Fitting a minibinder to a DUF3077 domain-containing protein

The surface this binder covers is mostly helical, a stretch of nonpolar and aromatic side chains with charged and polar groups around it. It belongs to a DUF3077 domain-containing protein from unclassified Candidatus Accumulibacter.

Target sequence: MTTTATSFNYPSAAAPVYSIAEGASLGDLSDMLSARLAHLDAILAMTHGEAGEAFRTFRSDTQDTYLWGCRQLATECRELFEQVAARASHGTK

Starting binder, 65 residues: SPIPLKPMAIILRGIAEALIQRGYSKEGESFDYLRSEFRFIIREAREEGDEETEEIAREALELVE

Structure prediction before any mutation:
Amino acid sequence: MTTTATSFNYPSAAAPVYSIAEGASLGDLSDMLSARLAHLDAILAMTHGEAGEAFRTFRSDTQDTYLWGCRQLATECRELFEQVAARASHGTK
Amino acid sequence: SPIPLKPMAIILRGIAEALIQRGYSKEGESFDYLRSEFRFIIREAREEGDEETEEIAREALELVE
């Protein structure tokens, strides 16, 4: 199997590991999640509407690469949400 | 970072160029998103030491400012 001149490394590792201080408040985690959702919204906005018309002129593999990046960010959002939910459910301060 | 910063910067620059060529206002919502994302990519590329991606995103930001 040969891959030449066409690829960049797709992330194959687990979602990005972010260091969350053990003292981070529920509010801090919620703020981190909100910021990540705003970024996800922005990059998805480029795939529809007027920007989406331009986006759809790229090659299929280029579009797939971009959507893979969006998916990685969504995974980060899900992981942050799980941390928020776990902290809220246990009443942890 | 699992986010593919260089390909995303290149694609976003292409979108920015297409919108400019089509005459869309830089005060429009799409350009607000583009500026925000180029600033994000600049910060991430700098943290990774990825000078090529950082330069691409900085030049693209100039197009949309």
């Amino acid at each position: 199997m040969t891959t030449t001149a066409t690829s960049f490394n797709y992330p194959s590792a687990a979602a990005p590991v972010y260091s969350i201080a053990e003292g981070a408040s529920l509010g801090d985690l919620s703020d981190m999640l909100s910021a990540r959702l705003a970024h996800l919204d922005a990059i998805l906005a480029m795939t529809h509407g007027e920007a989406g018309e331009a986006f759809r002129t790229f090659r299929s593999d280029t579009q797939d690469t971009y959507l893979w990046g969006c998916r990685q960010l969504a995974t980060e959002c899900r992981e942050l949400f799980e941390q928020v939910a776990a902290r809220a459910s246990h009443g942890t301060k | 970072s699992p986010i593919p910063l260089k390909p995303m910067a290149i694609i976003l620059r292409g979108i920015a160029e297409a919108l400019i060529q089509r005459g869309y206002s830089k005060e429009g919502e799409s350009f607000d998103y583009l500026r925000s994302e180029f600033r994000f990519i600049i910060r991430e590329a700098r943290e990774e030491g990825d000078e090529e991606t950082e330069e691409i995103a900085r030049e693209a930001l100039e197009l949309v400012e």

At the start, the binder's first helix lays M8, I11, L12, I15 and L19 across the target, while its second helix contributes S30, Y33, L34, E37 and F40. Every structure and binding outcome here comes from computational prediction, and none has been measured. Each round mutates the current lead, the best design so far, and is judged against it.

Round 1. What happens when M8K and I11A are made together in the first helix?

Result: Predicted affinity falls sharply, and the starting design remains the current lead. M8 lies against target I43 and Y66, and I11 against target F58, T62 and Y66, but the variant cannot be placed reliably. Adding a charge and removing bulk probably both spoil this largely hydrophobic contact, though their shares cannot be separated.

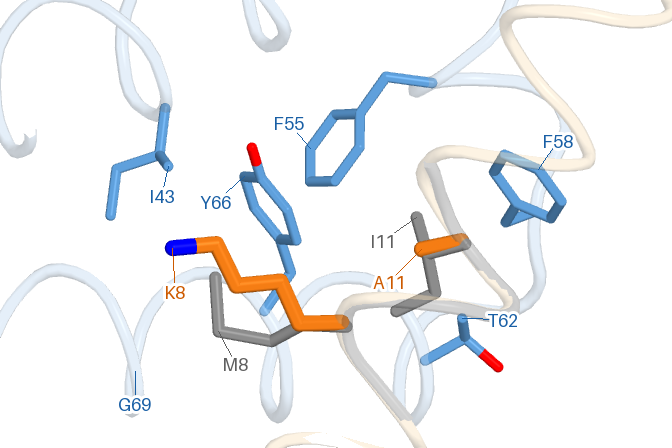
M8K and I11A laid onto the earlier pose, with old side chains gray, new ones orange, and target residues including I43, F58, T62 and Y66 blue. Throughout, dashed lines are the polar contacts of just the one model drawn; only those that persist from model to model count as bonds in the text.

Round 2. How does the binder fare with A18E in the first helix and E37S in the second?

Result: It is predicted to bind far better, and both mutations are carried forward. E18 rests on target A54, which alanine only grazed. S37 gives up the glutamate's hydrogen bond to target H39 and most of its contact with A42 and I43, while binder M8 gains target G69. Removing a charge from a nonpolar spot may outweigh the lost bond, but neither mutation is tested alone.

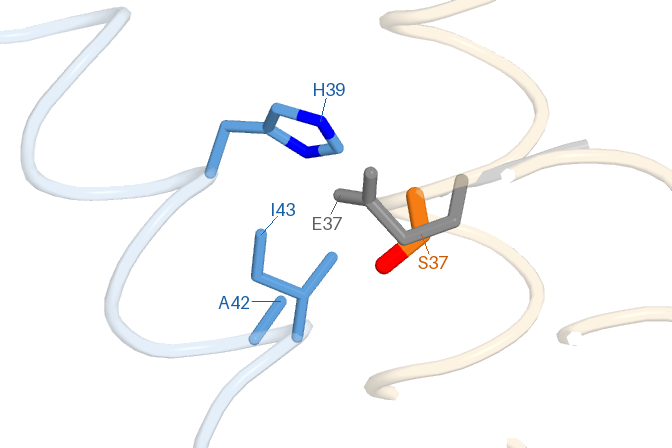
E37S beside target H39, A42 and I43.

Round 3. What do I15D and L19N do, further along the first helix?

Result: The pair comes out far behind in the prediction and is dropped. In the current lead, I15 covers the target patch around M46 and F58, and L19 meets target E50 and A51. No dependable pose emerges for the variant, plausibly because burying polar groups here strips them of water with little in return.

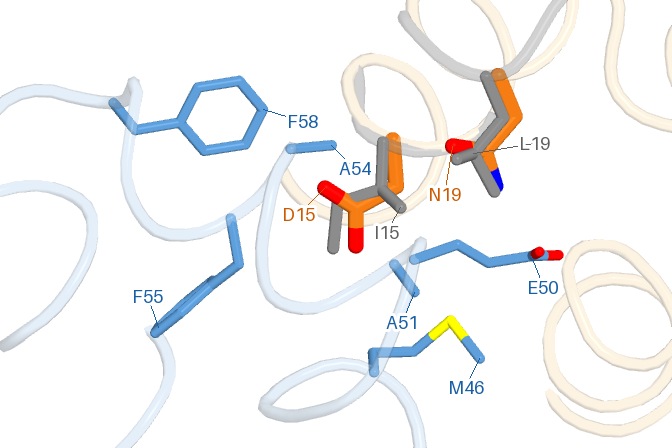
I15D and L19N laid onto the earlier pose, near target M46, E50, A51, F55 and F58.

Round 4. Does P2H, in the binder's N-terminal loop, make a difference?

Result: Predicted binding is essentially unchanged, so P2 stays. Proline only brushes target E76, and histidine is similarly loose against A15, P16, Q72 and E76. Binder S1 gains a hydrogen bond to target E76, with no evident net benefit.

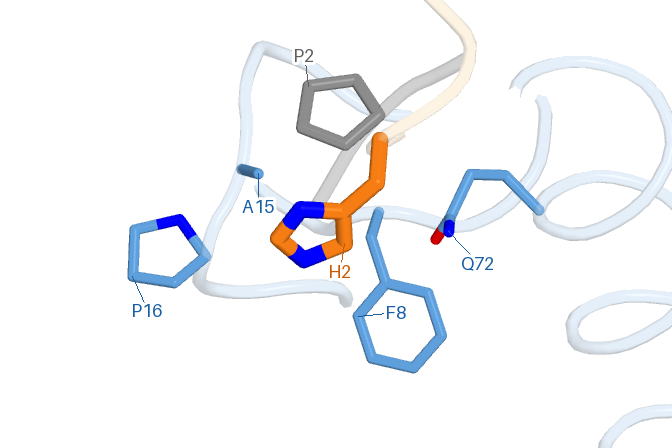
P2H with target F8, A15, P16 and Q72, the old binder laid onto the new pose.

Round 5. What follows from pairing E18L in the first helix with L34Q in the second?

Result: The predicted effect is strongly negative, and neither is kept. Beforehand, E18 touches target A54 and L34 touches target M46; afterwards, the binder's placement is uncertain. A polar amide beside methionine is a reasonable suspect, although E18L may contribute.

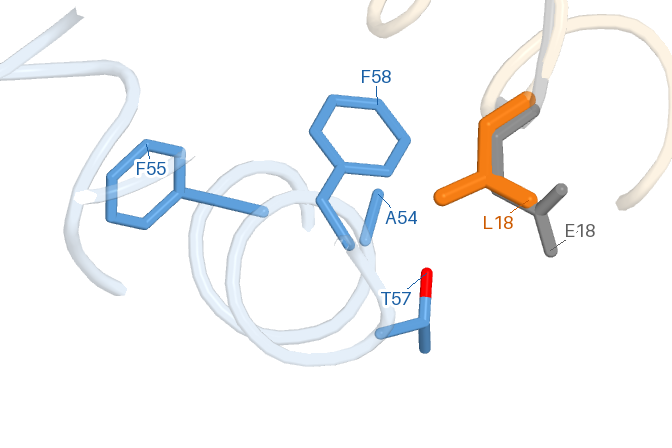
E18L laid onto the earlier pose, near target A54, F55, T57 and F58.

Round 6. How does P4N, in the N-terminal loop, turn out?

Result: Predicted affinity rises greatly, and P4N joins the current lead. Proline sat against target W68, G69 and Q72, yet asparagine holds no lasting contact. Elsewhere, binder L12 trades target M46 for I43 and binder I41 reaches target H39, while binder M8 and I15 lose target I43 and A51, respectively. Releasing the loop from the surface may let the helices settle more favorably.

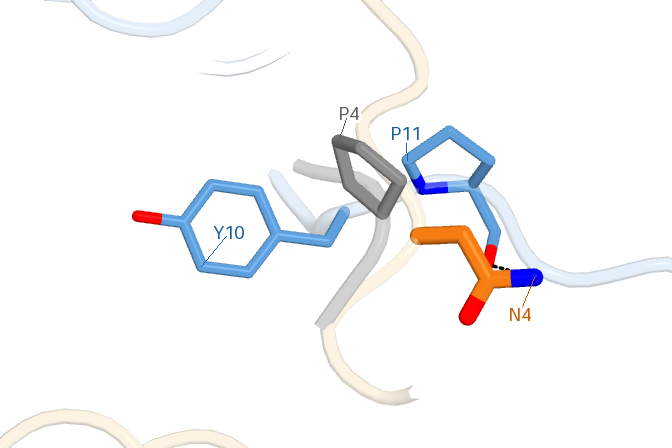
P4N with target Y10 and P11, the old binder laid onto the new pose.

Round 7. What about N4V at the same position?

Result: Valine is inferior by the score, so N4 stays. It restores contact with target W68, and binder M8 regains target I43, but binder I3 loses target L73. Both proline and valine touch W68 and trail asparagine, suggesting that a nonpolar contact here comes at a cost elsewhere.

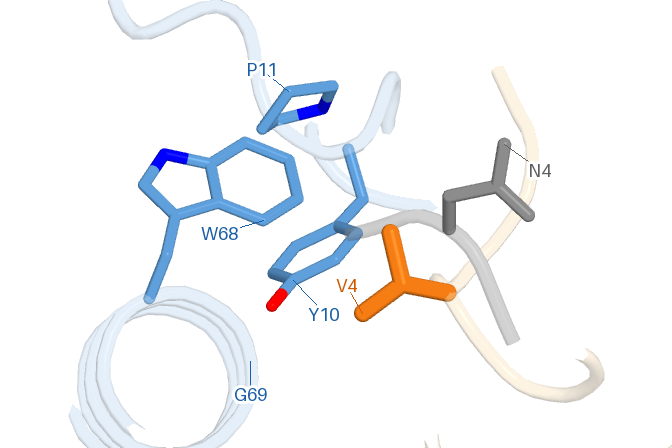
N4V near target Y10, P11, W68 and G69.

Round 8. What does E44D, which shortens an acid in the second helix, do?

Result: The variant is predicted to bind worse and is set aside. Either acid forms a salt bridge with target R36, but binder F40 now loses R36 and binder I41 loses target H39, while contacts along the first helix rearrange. The shorter side chain may keep its bridge only by pulling its neighbors out of place.

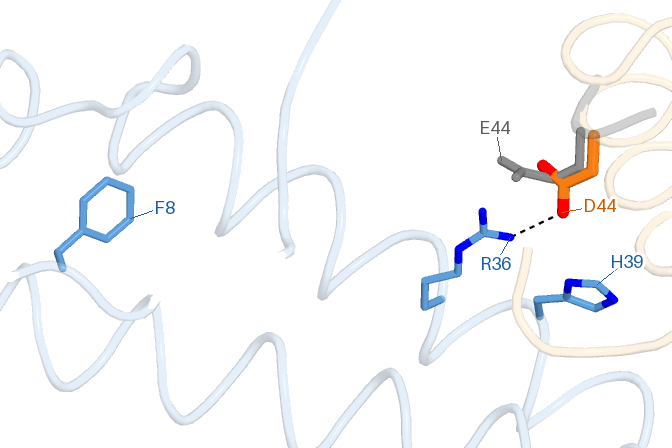
E44D with target F8, R36 and H39.

Round 9. How does the second helix take Y33F, the removal of a hydroxyl?

Result: Predicted affinity drops steeply, and Y33 is retained. Both rings lie on target A42, A45 and M46, and binder M8 even gains target I43. The contacts do not explain this loss.

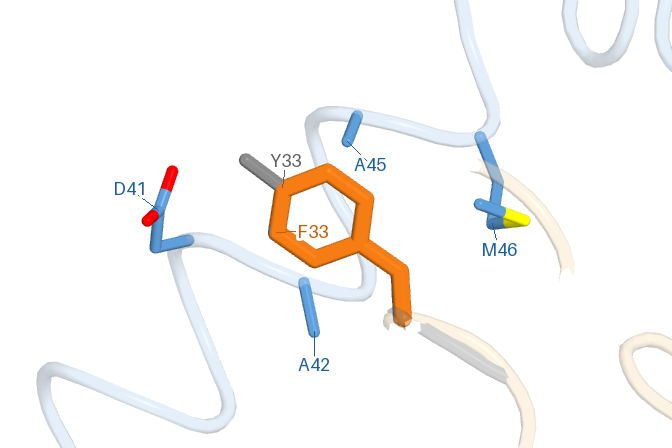
Y33F against target D41, A42, A45 and M46.

Round 10. What if I3K puts a positive charge in the N-terminal loop?

Result: The prediction is about level, and the current lead stands. Isoleucine's contact with target L73 gives way to a salt bridge with target E76, but the lysine also approaches the positive target R36. Attraction, repulsion and lost packing may roughly cancel.

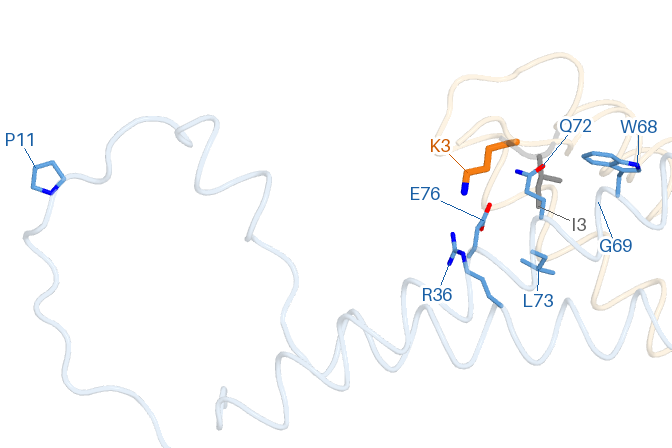
I3K among target R36, Q72, L73 and E76.

Round 11. Where does F40V, in the second helix, leave the design?

Result: It lands far behind in the prediction and is discarded. Phenylalanine spans target A35, R36 and H39, whereas valine reaches only H39, and binder I41 loses its own contact with that histidine. The small branched side chain probably covers too little of the surface.

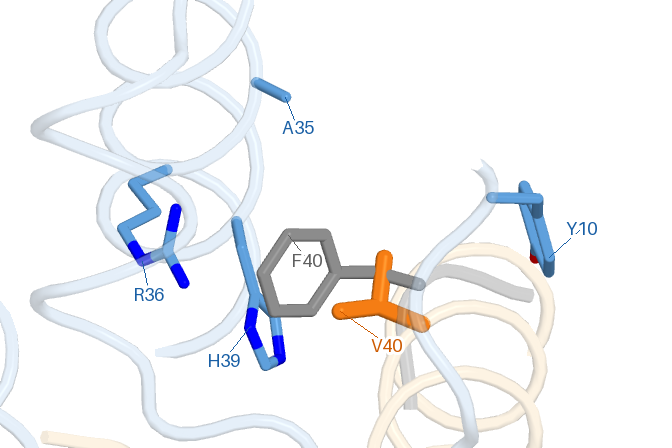
F40V with target Y10, A35, R36 and H39.

Round 12. What comes of I3S in the loop together with S37E in the second helix?

Result: The combination is far inferior by the score and is not adopted. S3 lets go of target L73, while E37 recovers its hydrogen bond to target H39 and its contact with A42 and I43. The pose shifts, separating binder I11, L12 and F40 from target T65, I43 and R36, respectively. Together with round 2, this suggests that glutamate fits poorly at position 37, though I3S could share the blame.

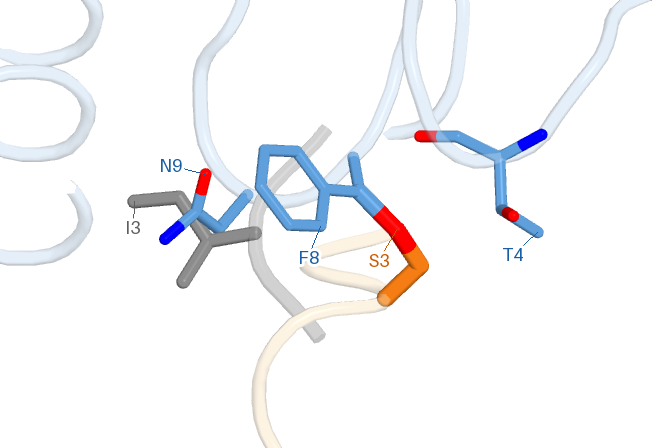
I3S with target T4, F8 and N9, the old binder laid onto the new pose.

Round 13. And I3T in the loop with R43M in the second helix?

Result: The predicted effect is neutral, and neither is carried forward. Threonine leans on target Q72 instead of L73. R43 only skims target A35, and methionine finds no steady partner. It seems that one modest contact replaces another, with position 43 on the sidelines.

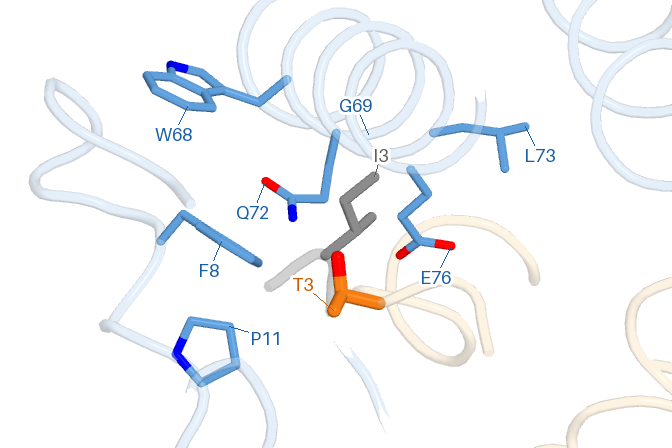
I3T near target W68, G69, Q72, L73 and E76.

Round 14. How does the first helix respond to L12Y?

Result: The design is predicted to bind much worse, so L12 remains. Leucine nestles against target I43 and Y66, while the tyrosine variant yields no trustworthy pose. A larger, rigid ring with a polar tip probably cannot fit this central space.

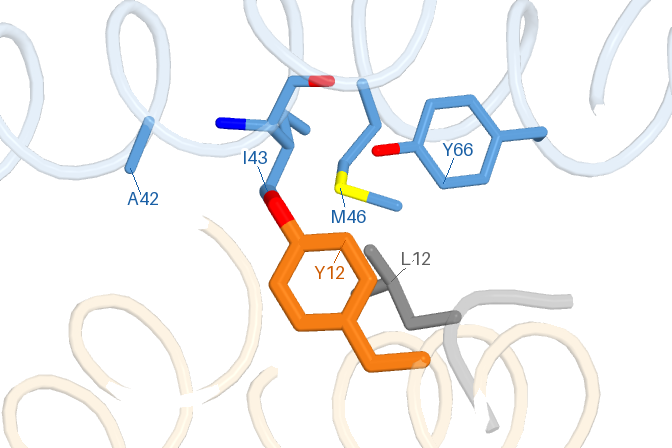
L12Y with target A42, I43, M46 and Y66.

Round 15. What is the effect of R22E, a charge reversal at the end of the first helix?

Result: Predicted affinity falls a long way, and R22 is kept. Arginine lies just within reach of target E53, A54 and T57, and it formed a salt bridge with E53 in the starting design. Glutamate makes no stable contact, and added packing by binder M8 and I15 does not compensate. Repulsion from E53 is a likely cause, since charges act without touching.

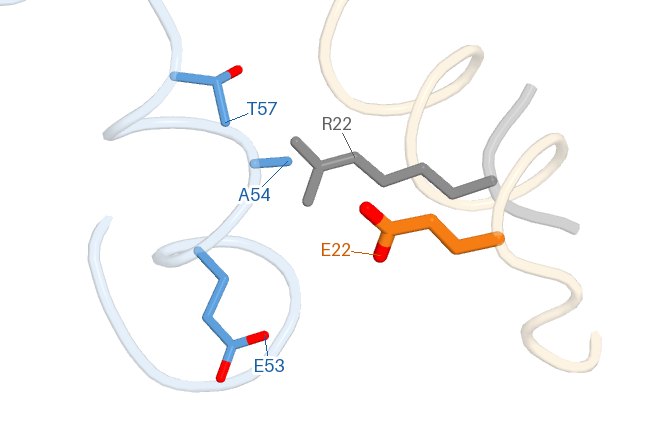
R22E near target E53, A54 and T57.

Round 16. How does F40L, in the second helix, compare?

Result: Leucine comes out far behind phenylalanine in the prediction and is dropped. It keeps target H39 but loses A35 and R36, although binder M8 and I15 gain contacts elsewhere. As with valine, hydrophobicity alone appears insufficient without the ring's breadth.

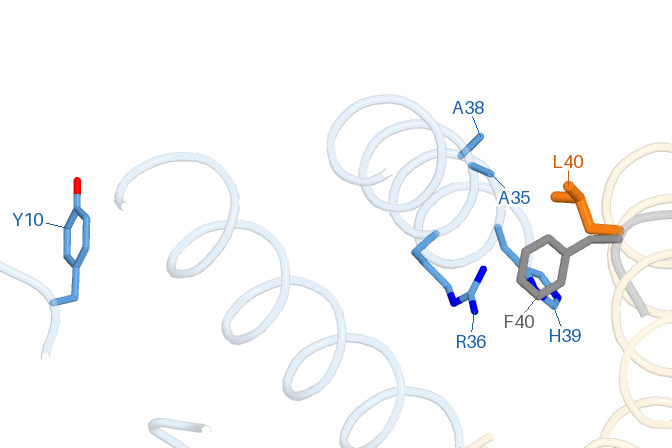
F40L beside target A35, R36, A38 and H39.

Round 17. What does I3Y do in the N-terminal loop?

Result: The predicted effect is positive, and I3Y enters the current lead. Tyrosine keeps isoleucine's contact with target L73 and extends to H39, I43 and G69. It also hydrogen bonds to target H39, with a backbone hydrogen bond to target E76. A long ring with a polar tip seems to suit this mixed surface, reaching residues that lysine, serine and threonine did not.

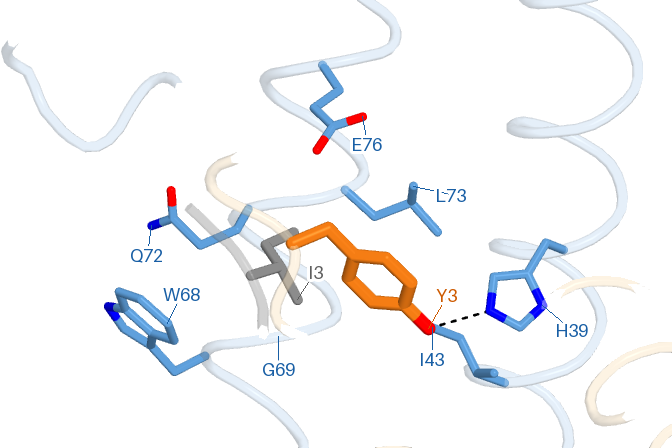
I3Y among target H39, I43, G69, L73 and E76.

Round 18. Does L34M, in the second helix, change matters?

Result: The two designs are about equal by the score, so L34 stays. Either side chain rests on target M46, which suggests that nonpolar residues of similar size are interchangeable here.

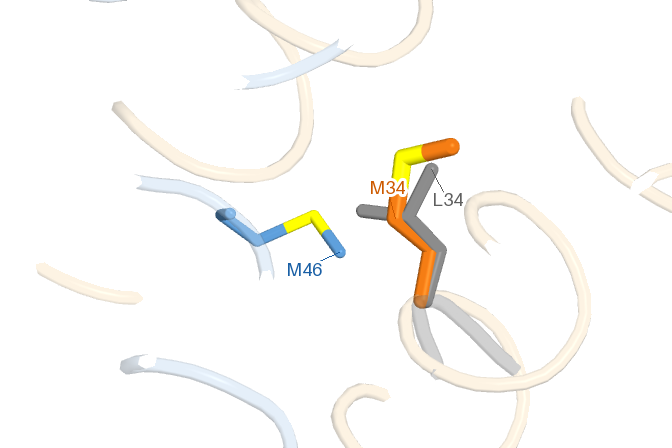
L34M against target M46.

Round 19. What happens when E18K reverses a charge in the first helix?

Result: Predicted affinity holds roughly steady, and E18 is retained. Lysine keeps the contact with target A54 and adds F58. Binder I15 gains target F55 and binder P2 gains a backbone hydrogen bond to target Q72, while binder M8 and I11 lose target G69 and F58, respectively. The sign of the charge appears to matter little here.

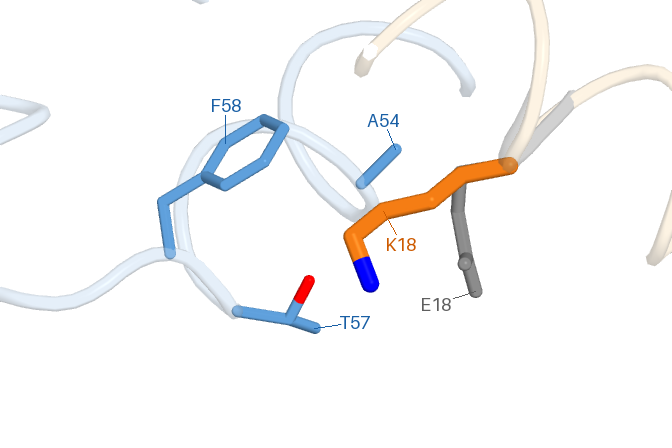
E18K near target A54, T57 and F58.

The best design overall is the one from round 17, carrying I3Y, P4N, A18E and E37S. It is predicted to bind far better than the start, and its interface is modelled with confidence.

Final sequence: SPYNLKPMAIILRGIAEELIQRGYSKEGESFDYLRSSFRFIIREAREEGDEETEEIAREALELVE

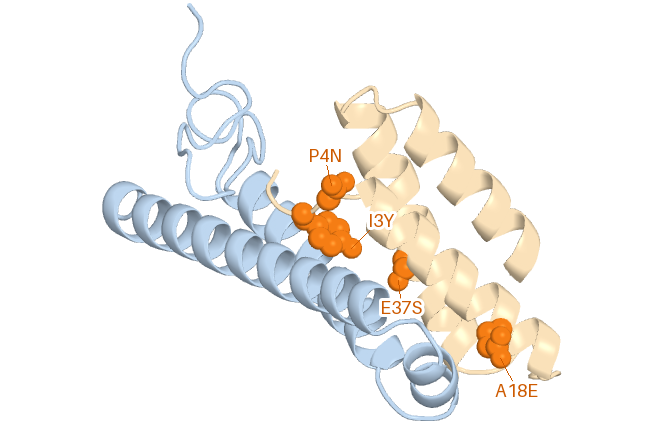
The whole final complex, with the target pale blue, the binder pale orange, and the side chains changed by I3Y, P4N, A18E and E37S as orange spheres.

For this target, the predictions favor a core of medium-sized nonpolar side chains: binder M8, I11, L12, I15 and L19 over target I43, M46, A51, F58 and Y66, with leucine or methionine at binder position 34. Around that core they favor particular aromatics on the binder, namely tyrosine at 3 reaching target H39 and L73, tyrosine at 33 over target A42, A45 and M46, and phenylalanine at 40 across target A35, R36 and H39. At the edges they prefer glutamate at 44 facing target R36 and arginine at 22 near target E53, while binder position 18 accepts either charge.

The predictions also favor asparagine over proline or valine at binder position 4 and, on the evidence of paired mutations only, serine over glutamate at 37, even though both choices give up direct contacts. They disfavor polar or charged residues in the core, tyrosine at 12, an acid at 22, loss of the hydroxyl at 33, smaller aliphatic side chains at 40, and a shortened acid at 44.